Substitutions in an antibody Fv against S-adenosylmethionine decarboxylase proenzyme

An arginine on one helix of the target sat right between the two antibody chains, salt-bridged to both. The target was S-adenosylmethionine decarboxylase proenzyme from Pseudomonadota, and the binder was an antibody Fv. All structures and binding changes here came from computer predictions, not from the lab.

Target sequence: MSTPPRHPHGRHLLLDLAGIVPARLTDPAQLEAALRDAARLAGATVLSAHFHHFGEGGGVTGVLLLSESHISIHTWPEHGFAAVDIFMCGGTRPERAAESIAAALEAGHARQHDMPRGKRPDGAGDGA

Starting binder: VH: QVQLQETGGGLVQPGGSMKISCVTSGFTLKFNSMSWVRQSPGKGLEWVAEILSPSFSSTTYYAPSVKGRFTVSRDDSQNMVYLQMNNLRAEDTGIYYCAQFDFPQRGFLYWGQGTTVTVSS VL: DIVLTQTPLTLPVSPGQRATISCRASQSVDGTLITLLNWYQQKPGQPPKLLVHAASKLASGVPARFSGSGSGTDFTLTIHPVEPEDFATYYCQQVIADPWTFGGGTKLEIK

The predicted pose of the binder on its target:
Amino acid sequence: MSTPPRHPHGRHLLLDLAGIVPARLTDPAQLEAALRDAARLAGATVLSAHFHHFGEGGGVTGVLLLSESHISIHTWPEHGFAAVDIFMCGGTRPERAAESIAAALEAGHARQHDMPRGKRPDGAGDGA
Amino acid sequence: QVQLQETGGGLVQPGGSMKISCVTSGFTLKFNSMSWVRQSPGKGLEWVAEILSPSFSSTTYYAPSVKGRFTVSRDDSQNMVYLQMNNLRAEDTGIYYCAQFDFPQRGFLYWGQGTTVTVSS
Amino acid sequence: DIVLTQTPLTLPVSPGQRATISCRASQSVDGTLITLLNWYQQKPGQPPKLLVHAASKLASGVPARFSGSGSGTDFTLTIHPVEPEDFATYYCQQVIADPWTFGGGTKLEIK
């Protein structure tokens, strides 16, 4: 059991996925389902979703709004590539979402960058 | 021929520490998430800890019953997964299995034979 | 935590008969794409062996006499017909939510 931080504390995972069969990157309903499963695995609660398909053969851009922030995706079927961002707070497990999305898309390669969020630019809460 | 083999179990007093190991072969460890699962007569099968592949920052997750006391780690160059167990309690007694989570099936596909940890005065 | 309750705890059956094992979850284990409920078999002195994943899909090498079914909170493993090598303990497991949890087990015994 973890203690909540004294200030906003979130994690922003930037996930690049490659080696994906293009057909897995063109269906907004299937991508939404994958992100909804990922959110549940991370311990997050889905509020709403919006996904846009760029036309026949084109990619999808979409966002899943969460009580714990959001997950977004943008796909490039022509490159077999998806860019995902997973922003979560509140004791969630964002890496479970990242791993779930990579598996759902059957990505051949994954690269993740992890960015802590919540440090105030005005210095408030730094103990000064 | 995937093989997982746990070592390092034994008898330890309450409050003591123990490190157990899992040697892997027959698959590429660095591409896989690995877990420890324990089994006892009182609690049955219990997932204990997970360490994700380096592609997901080797992030660790713990069951509430062990969080803060146990640390899972990996050495992919040596095909090893470890579980450091501190401040051991009687309820930690059991057989500890190393298991490979198969993400396409979302289940534990490969298991070691287990190593027994006994926490007793 | 999602609690999985298995019934019965012990199931006496004769070879050739049908065995039915129930797993009830305290919360839905359905995902959007797949149901995240597994079944394992464990024989004495051995680790668990994955039998069924996604509630109903047989793992590789598992005989067709095993079947899984159910959704939401209610799941069943059926063995039909029971063979002598099937006497073992069976566990359900959910992997939808942390911590991942197992049922308490059902021991299939010779009647």

HC and LC mark the binder's heavy and light chains, numbered sequentially rather than by an antibody scheme. That arginine was target Arg96, paired with HC Glu50 and LC Asp98. Each mutant was built on and compared with the template, meaning the best design up to that point.

The first mutant had tyrosine in place of HC Phe103, a CDR-H3 residue resting against target Glu99 and Ala103. Its predicted hold on the target was essentially unchanged, so the template stayed. The tyrosine lay against target Leu41, Arg96 and Glu99, apparently trading one set of contacts for an equivalent one.

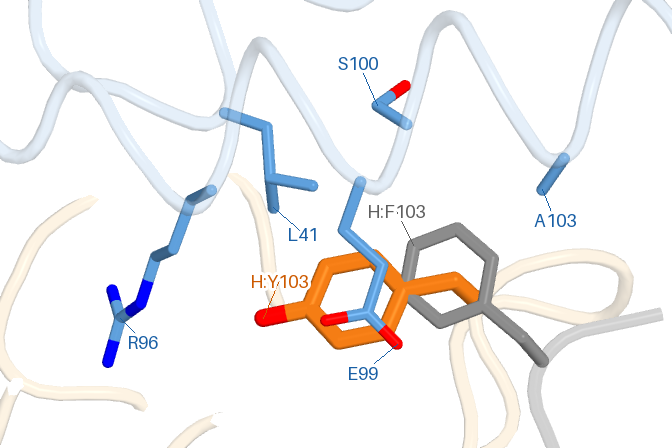
Tyrosine in place of HC Phe103 near target Leu41, Arg96 and Glu99, with the old side chain gray, the new one orange and target residues blue. Here and below, any dashes link polar atoms that lie close in one sampled model; the description keeps to bonds found in a majority of the models.

Next came tyrosine in place of LC Leu36, in CDR-L1, where the leucine only grazed target Leu41. This mutant far outperformed the template in predicted binding and replaced it. The tyrosine hydrogen-bonded to target Asp37 and leaned on both Asp37 and Leu41. The backbone of LC Ile34 also bonded to Asp37, although LC Asp30 and Thr32 each lost a hydrogen bond. The ring probably supplied the reach to put a hydroxyl on the carboxylate while covering nearby nonpolar surface.

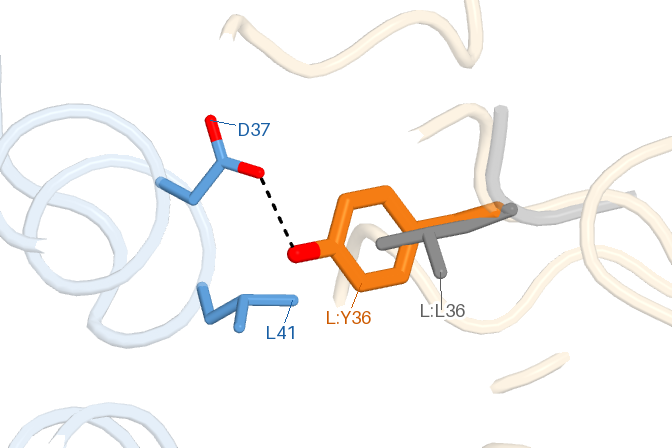
Tyrosine in place of LC Leu36, with target Asp37 and Leu41.

Arginine was then put in place of HC Pro104, a CDR-H3 residue with no consistent target contact. Predicted binding moved upward, and this became the template. The arginine lay along target Glu106 and hydrogen-bonded to the backbone of target Ala107, while HC Arg106 settled against target Leu41. A long hydrogen-bond donor could presumably reach a target loop that proline could not.

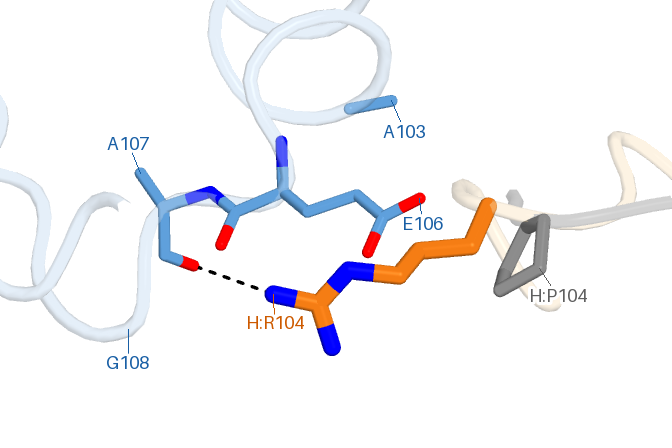
Arginine in place of HC Pro104, with target Ala103, Glu106 and Ala107.

Alanine in place of HC Ser33 altered a CDR-H1 residue that hydrogen-bonded to target Glu99. Introducing it lowered the predicted affinity, and serine was kept. Alanine only brushed Glu99, and LC Leu33 lost its backbone bond to target Asp37. The likely cost was leaving an interface carboxylate without its hydroxyl partner.

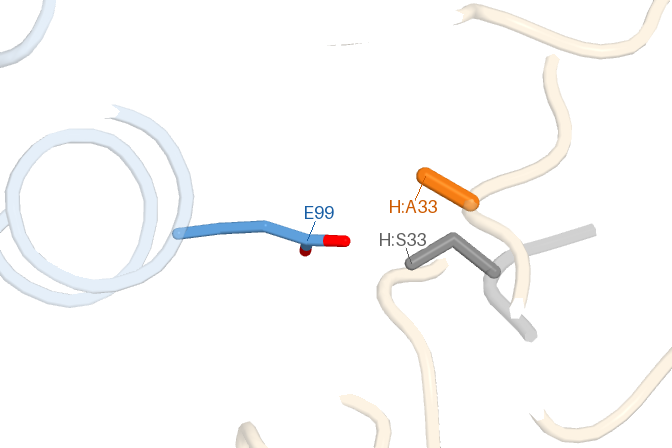
Alanine in place of HC Ser33, with target Glu99.

Another mutant carried phenylalanine in place of HC Leu52, which sat against target Glu95 from CDR-H2. With it, the computed affinity held steady, and the template stood. The ring still met Glu95. HC Ser55 took over from HC Ser57 in bonding to target Gln112, HC Phe56 gained contacts, and HC Ser33 lost its bond to target Glu99, so gains and losses may have cancelled.

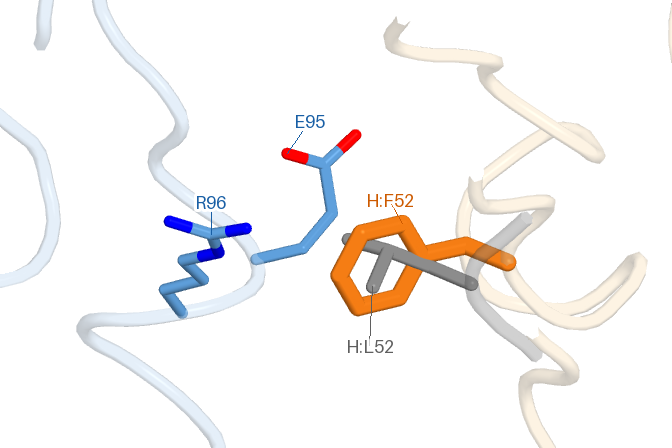
Phenylalanine in place of HC Leu52, with target Glu95 and Arg96 and the old binder laid onto the new pose.

Two CDR-L1 substitutions then came together: threonine in place of LC Gly31 and asparagine in place of LC Tyr36. The glycine had skimmed target Asp37, while the tyrosine had bonded to it and covered target Leu41. The predicted hold was much weaker, and neither was kept. Threonine bonded to Asp37 and touched target Arg40, but asparagine made no lasting contact. Losing the tyrosine's reach was a plausible cause, though the pair could not apportion the blame.

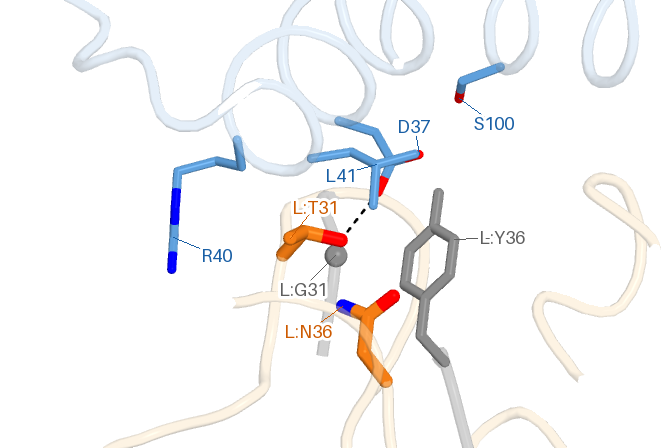
Threonine in place of LC Gly31 and asparagine in place of LC Tyr36, with target Asp37, Arg40 and Leu41.

Lysine in place of LC Gly31 probed that lightly contacting position alone. This mutant fell far short of the template in predicted binding and was dropped. The lysine pressed against target Arg40, positive beside positive, and LC Thr32 lost its backbone bond to target Asp37. Repulsion probably contributed, and the loop may also have needed glycine's small size or flexibility.

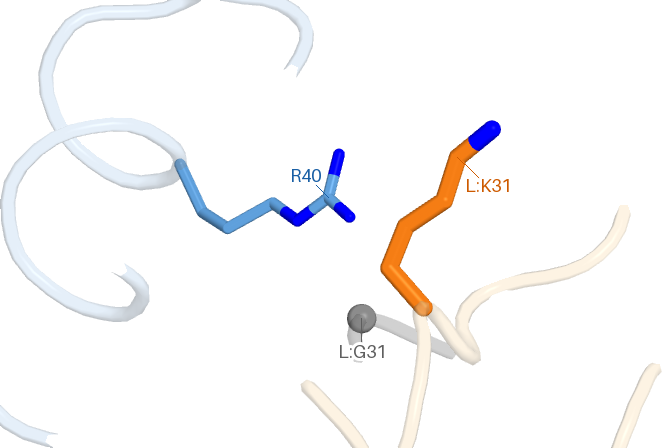
Lysine in place of LC Gly31, with target Arg40 and the old binder laid onto the new pose.

Arginine went in place of HC Ser55, a CDR-H2 residue in glancing contact with target Ala110 and Gln112. Predicted binding moved in neither direction, leaving the template as it was. The arginine merely skimmed those residues and target Gly108, apparently finding no partner for its charge.

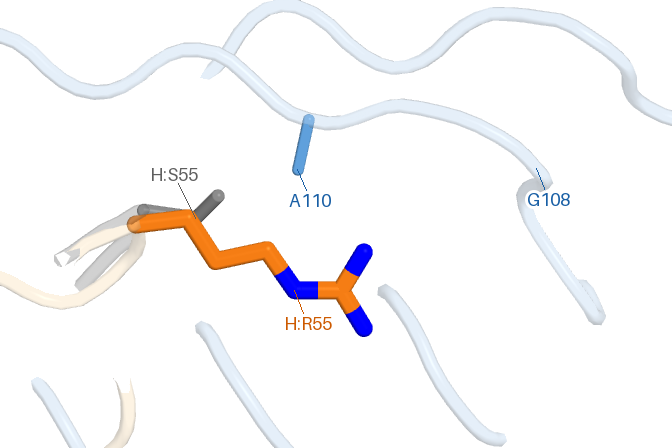
Arginine in place of HC Ser55, with target Gly108 and Ala110.

Glycine in place of LC Ser28 changed a CDR-L1 residue whose backbone hydrogen-bonded to target Arg40. Introducing it kept the predicted affinity about level, and it was not adopted. Glycine made the same bond, suggesting that the side chain mattered little.

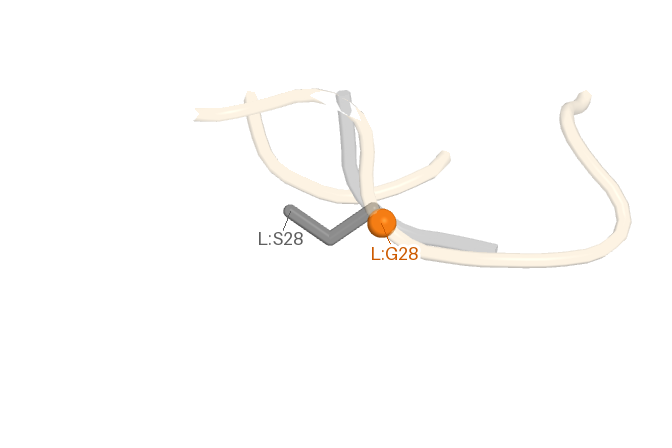
Glycine in place of LC Ser28, with no target residue near enough to draw.

Phenylalanine in place of LC Tyr36 removed just the hydroxyl from the residue that bonded to target Asp37 and covered Leu41. With this substitution, the modelled affinity fell sharply, so tyrosine stayed. The ring still touched Asp37, but the hydrogen bond and the Leu41 contact were gone, as was the backbone bond from LC Leu33 to Asp37. Taken with the leucine and asparagine results, this suggested that the position needed a hydrogen-bond donor held at the end of a ring.

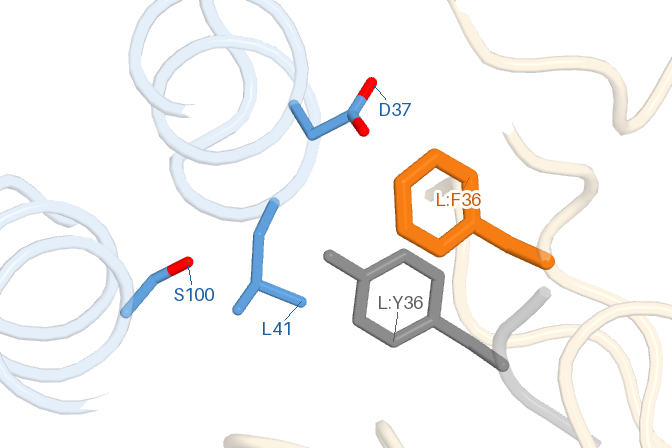
Phenylalanine in place of LC Tyr36, with target Asp37, Leu41 and Ser100.

Leucine was tried in place of HC Phe56, whose ring lay on target Ala98 and Glu99 from CDR-H2. In this mutant the predicted hold was far weaker, and the template was retained. Leucine left that helix and only brushed target Gln112, while HC Ser57 lost its bond to Gln112. A broad, flat ring seemed to cover this surface in a way that a branched side chain could not.

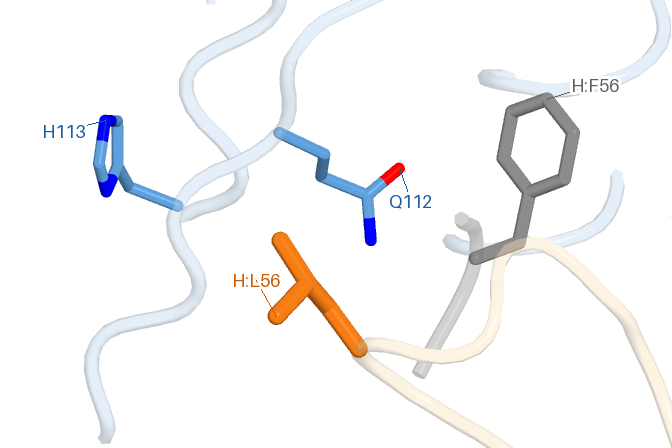
Leucine in place of HC Phe56, with target Gln112 and His113 and the old binder laid onto the new pose.

Phenylalanine in place of LC Leu33 altered a CDR-L1 residue that nestled against target Ala33 and Ala34 and bonded through its backbone to Asp37. The mutant underperformed the template by a wide margin in predicted binding and was set aside. Of those contacts, only target Ala33 remained. LC Ile34 also lost its bond to target Asp37, and LC Tyr36 came off target Leu41. The bulkier ring probably displaced the loop from its close fit.

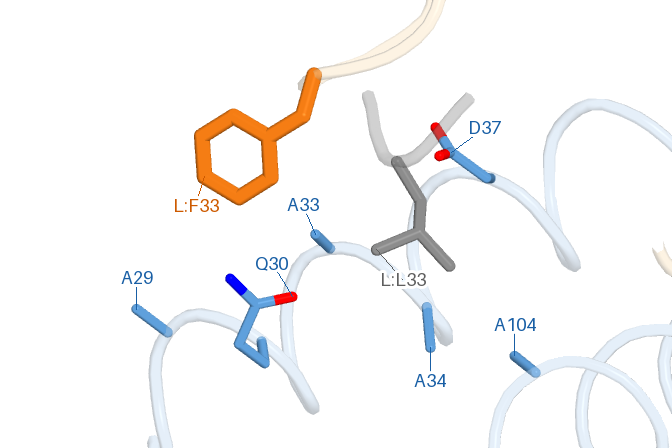
Phenylalanine in place of LC Leu33, with target Ala33, Ala34 and Asp37.

The next mutant combined threonine in place of HC Ser55 with alanine in place of HC Phe103. The serine had grazed target Ala110 and Gln112, and the phenylalanine had rested on target Glu99 and Ala103. Predicted binding went up, and both entered the template. Threonine sat firmly against Ala110, perhaps through its extra methyl, while alanine kept the Glu99 contact. The ring appeared dispensable here, but neither substitution was tested alone, so the credit belonged to the pair.

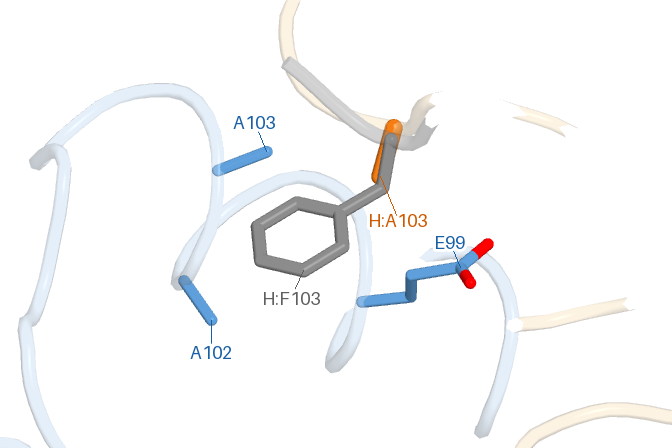
Alanine in place of HC Phe103, with target Glu99, Ala102 and Ala103.

Leucine in place of LC Ile96 swapped a CDR-L3 side chain lying against target Arg40 for its isomer. Introducing it left the predicted affinity about the same, and isoleucine stayed. Leucine made the same contact, so the branching pattern seemed unimportant.

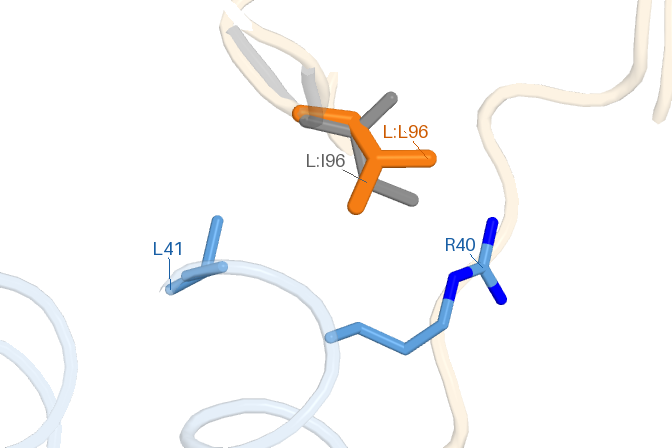
Leucine in place of LC Ile96, with target Arg40 and Leu41.

Isoleucine then went in place of LC Asp30, a CDR-L1 residue that by now only brushed target Arg40. With it, the computed affinity held steady, and the template was unchanged. Its backbone bonded to Arg40, without evident benefit, and the aspartate's charge was apparently not missed.

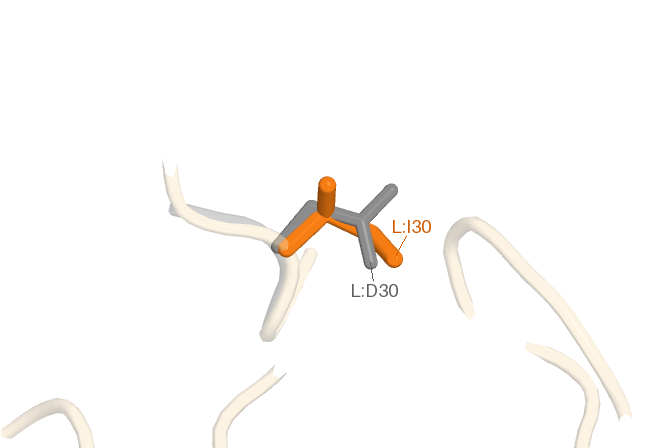
Isoleucine in place of LC Asp30, with no target residue near enough to draw.

Glutamate in place of LC Asp30 lengthened that same acid at the fringe of target Arg40. The predicted hold was again about the same, and aspartate remained. Glutamate also just skimmed Arg40 and formed no salt bridge, consistent with a side chain contributing little.

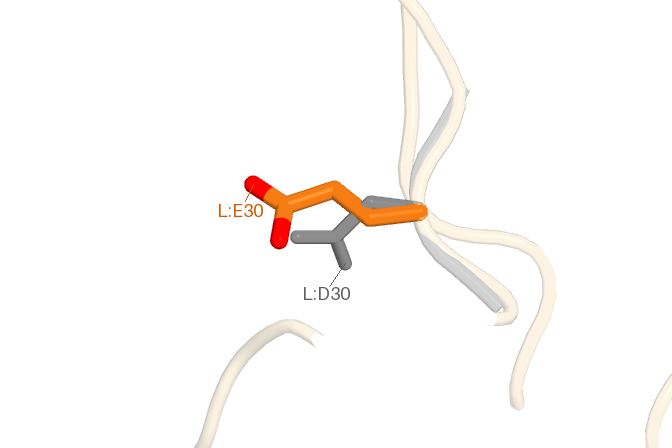
Glutamate in place of LC Asp30, with no target residue near enough to draw.

The best design overall carried LC Tyr36 with HC Thr55, Ala103 and Arg104. It was predicted to bind far better than the starting binder, with a confidently modelled interface.

Final binder: VH: QVQLQETGGGLVQPGGSMKISCVTSGFTLKFNSMSWVRQSPGKGLEWVAEILSPTFSSTTYYAPSVKGRFTVSRDDSQNMVYLQMNNLRAEDTGIYYCAQFDARQRGFLYWGQGTTVTVSS VL: DIVLTQTPLTLPVSPGQRATISCRASQSVDGTLITYLNWYQQKPGQPPKLLVHAASKLASGVPARFSGSGSGTDFTLTIHPVEPEDFATYYCQQVIADPWTFGGGTKLEIK

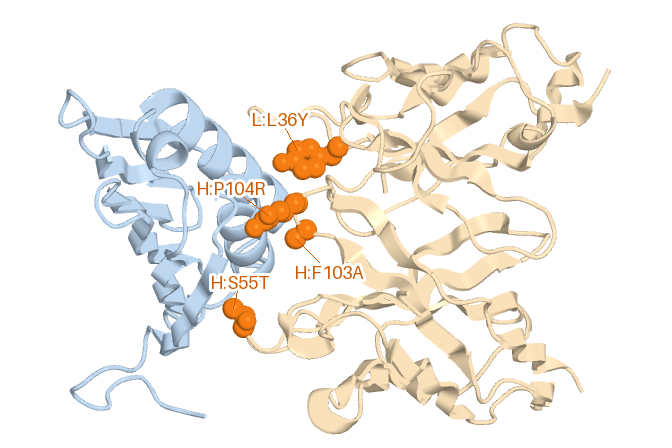
The whole final complex, with the target pale blue, the binder pale orange and the side chains that differ from the start as orange spheres.

For this target, the predictions favored surrounding target Asp37 with hydrogen bonds, from a tyrosine at LC 36 and the backbone of LC 32 to 34. Leucine at LC 33 and glycine at LC 31 suited that loop. On the other helix, they favored a hydroxyl at HC 33 for target Glu99 and an aromatic ring at HC 56 over target Ala98 and Glu99. Arginine at HC 104 added a reach to target Glu106 and Ala107, and threonine at HC 55 with alanine at HC 103 helped as a pair. The salt bridges from HC Glu50 and LC Asp98 to target Arg96 were present in the final design, but neither residue was varied.

HC 52 and LC 28, 30 and 96 tolerated what was tried without predicted gain. The predictions argued against removing the hydroxyl at LC 36 or HC 33, shrinking the ring at HC 56, adding bulk at LC 33, or placing a positive charge at LC 31 beside target Arg40.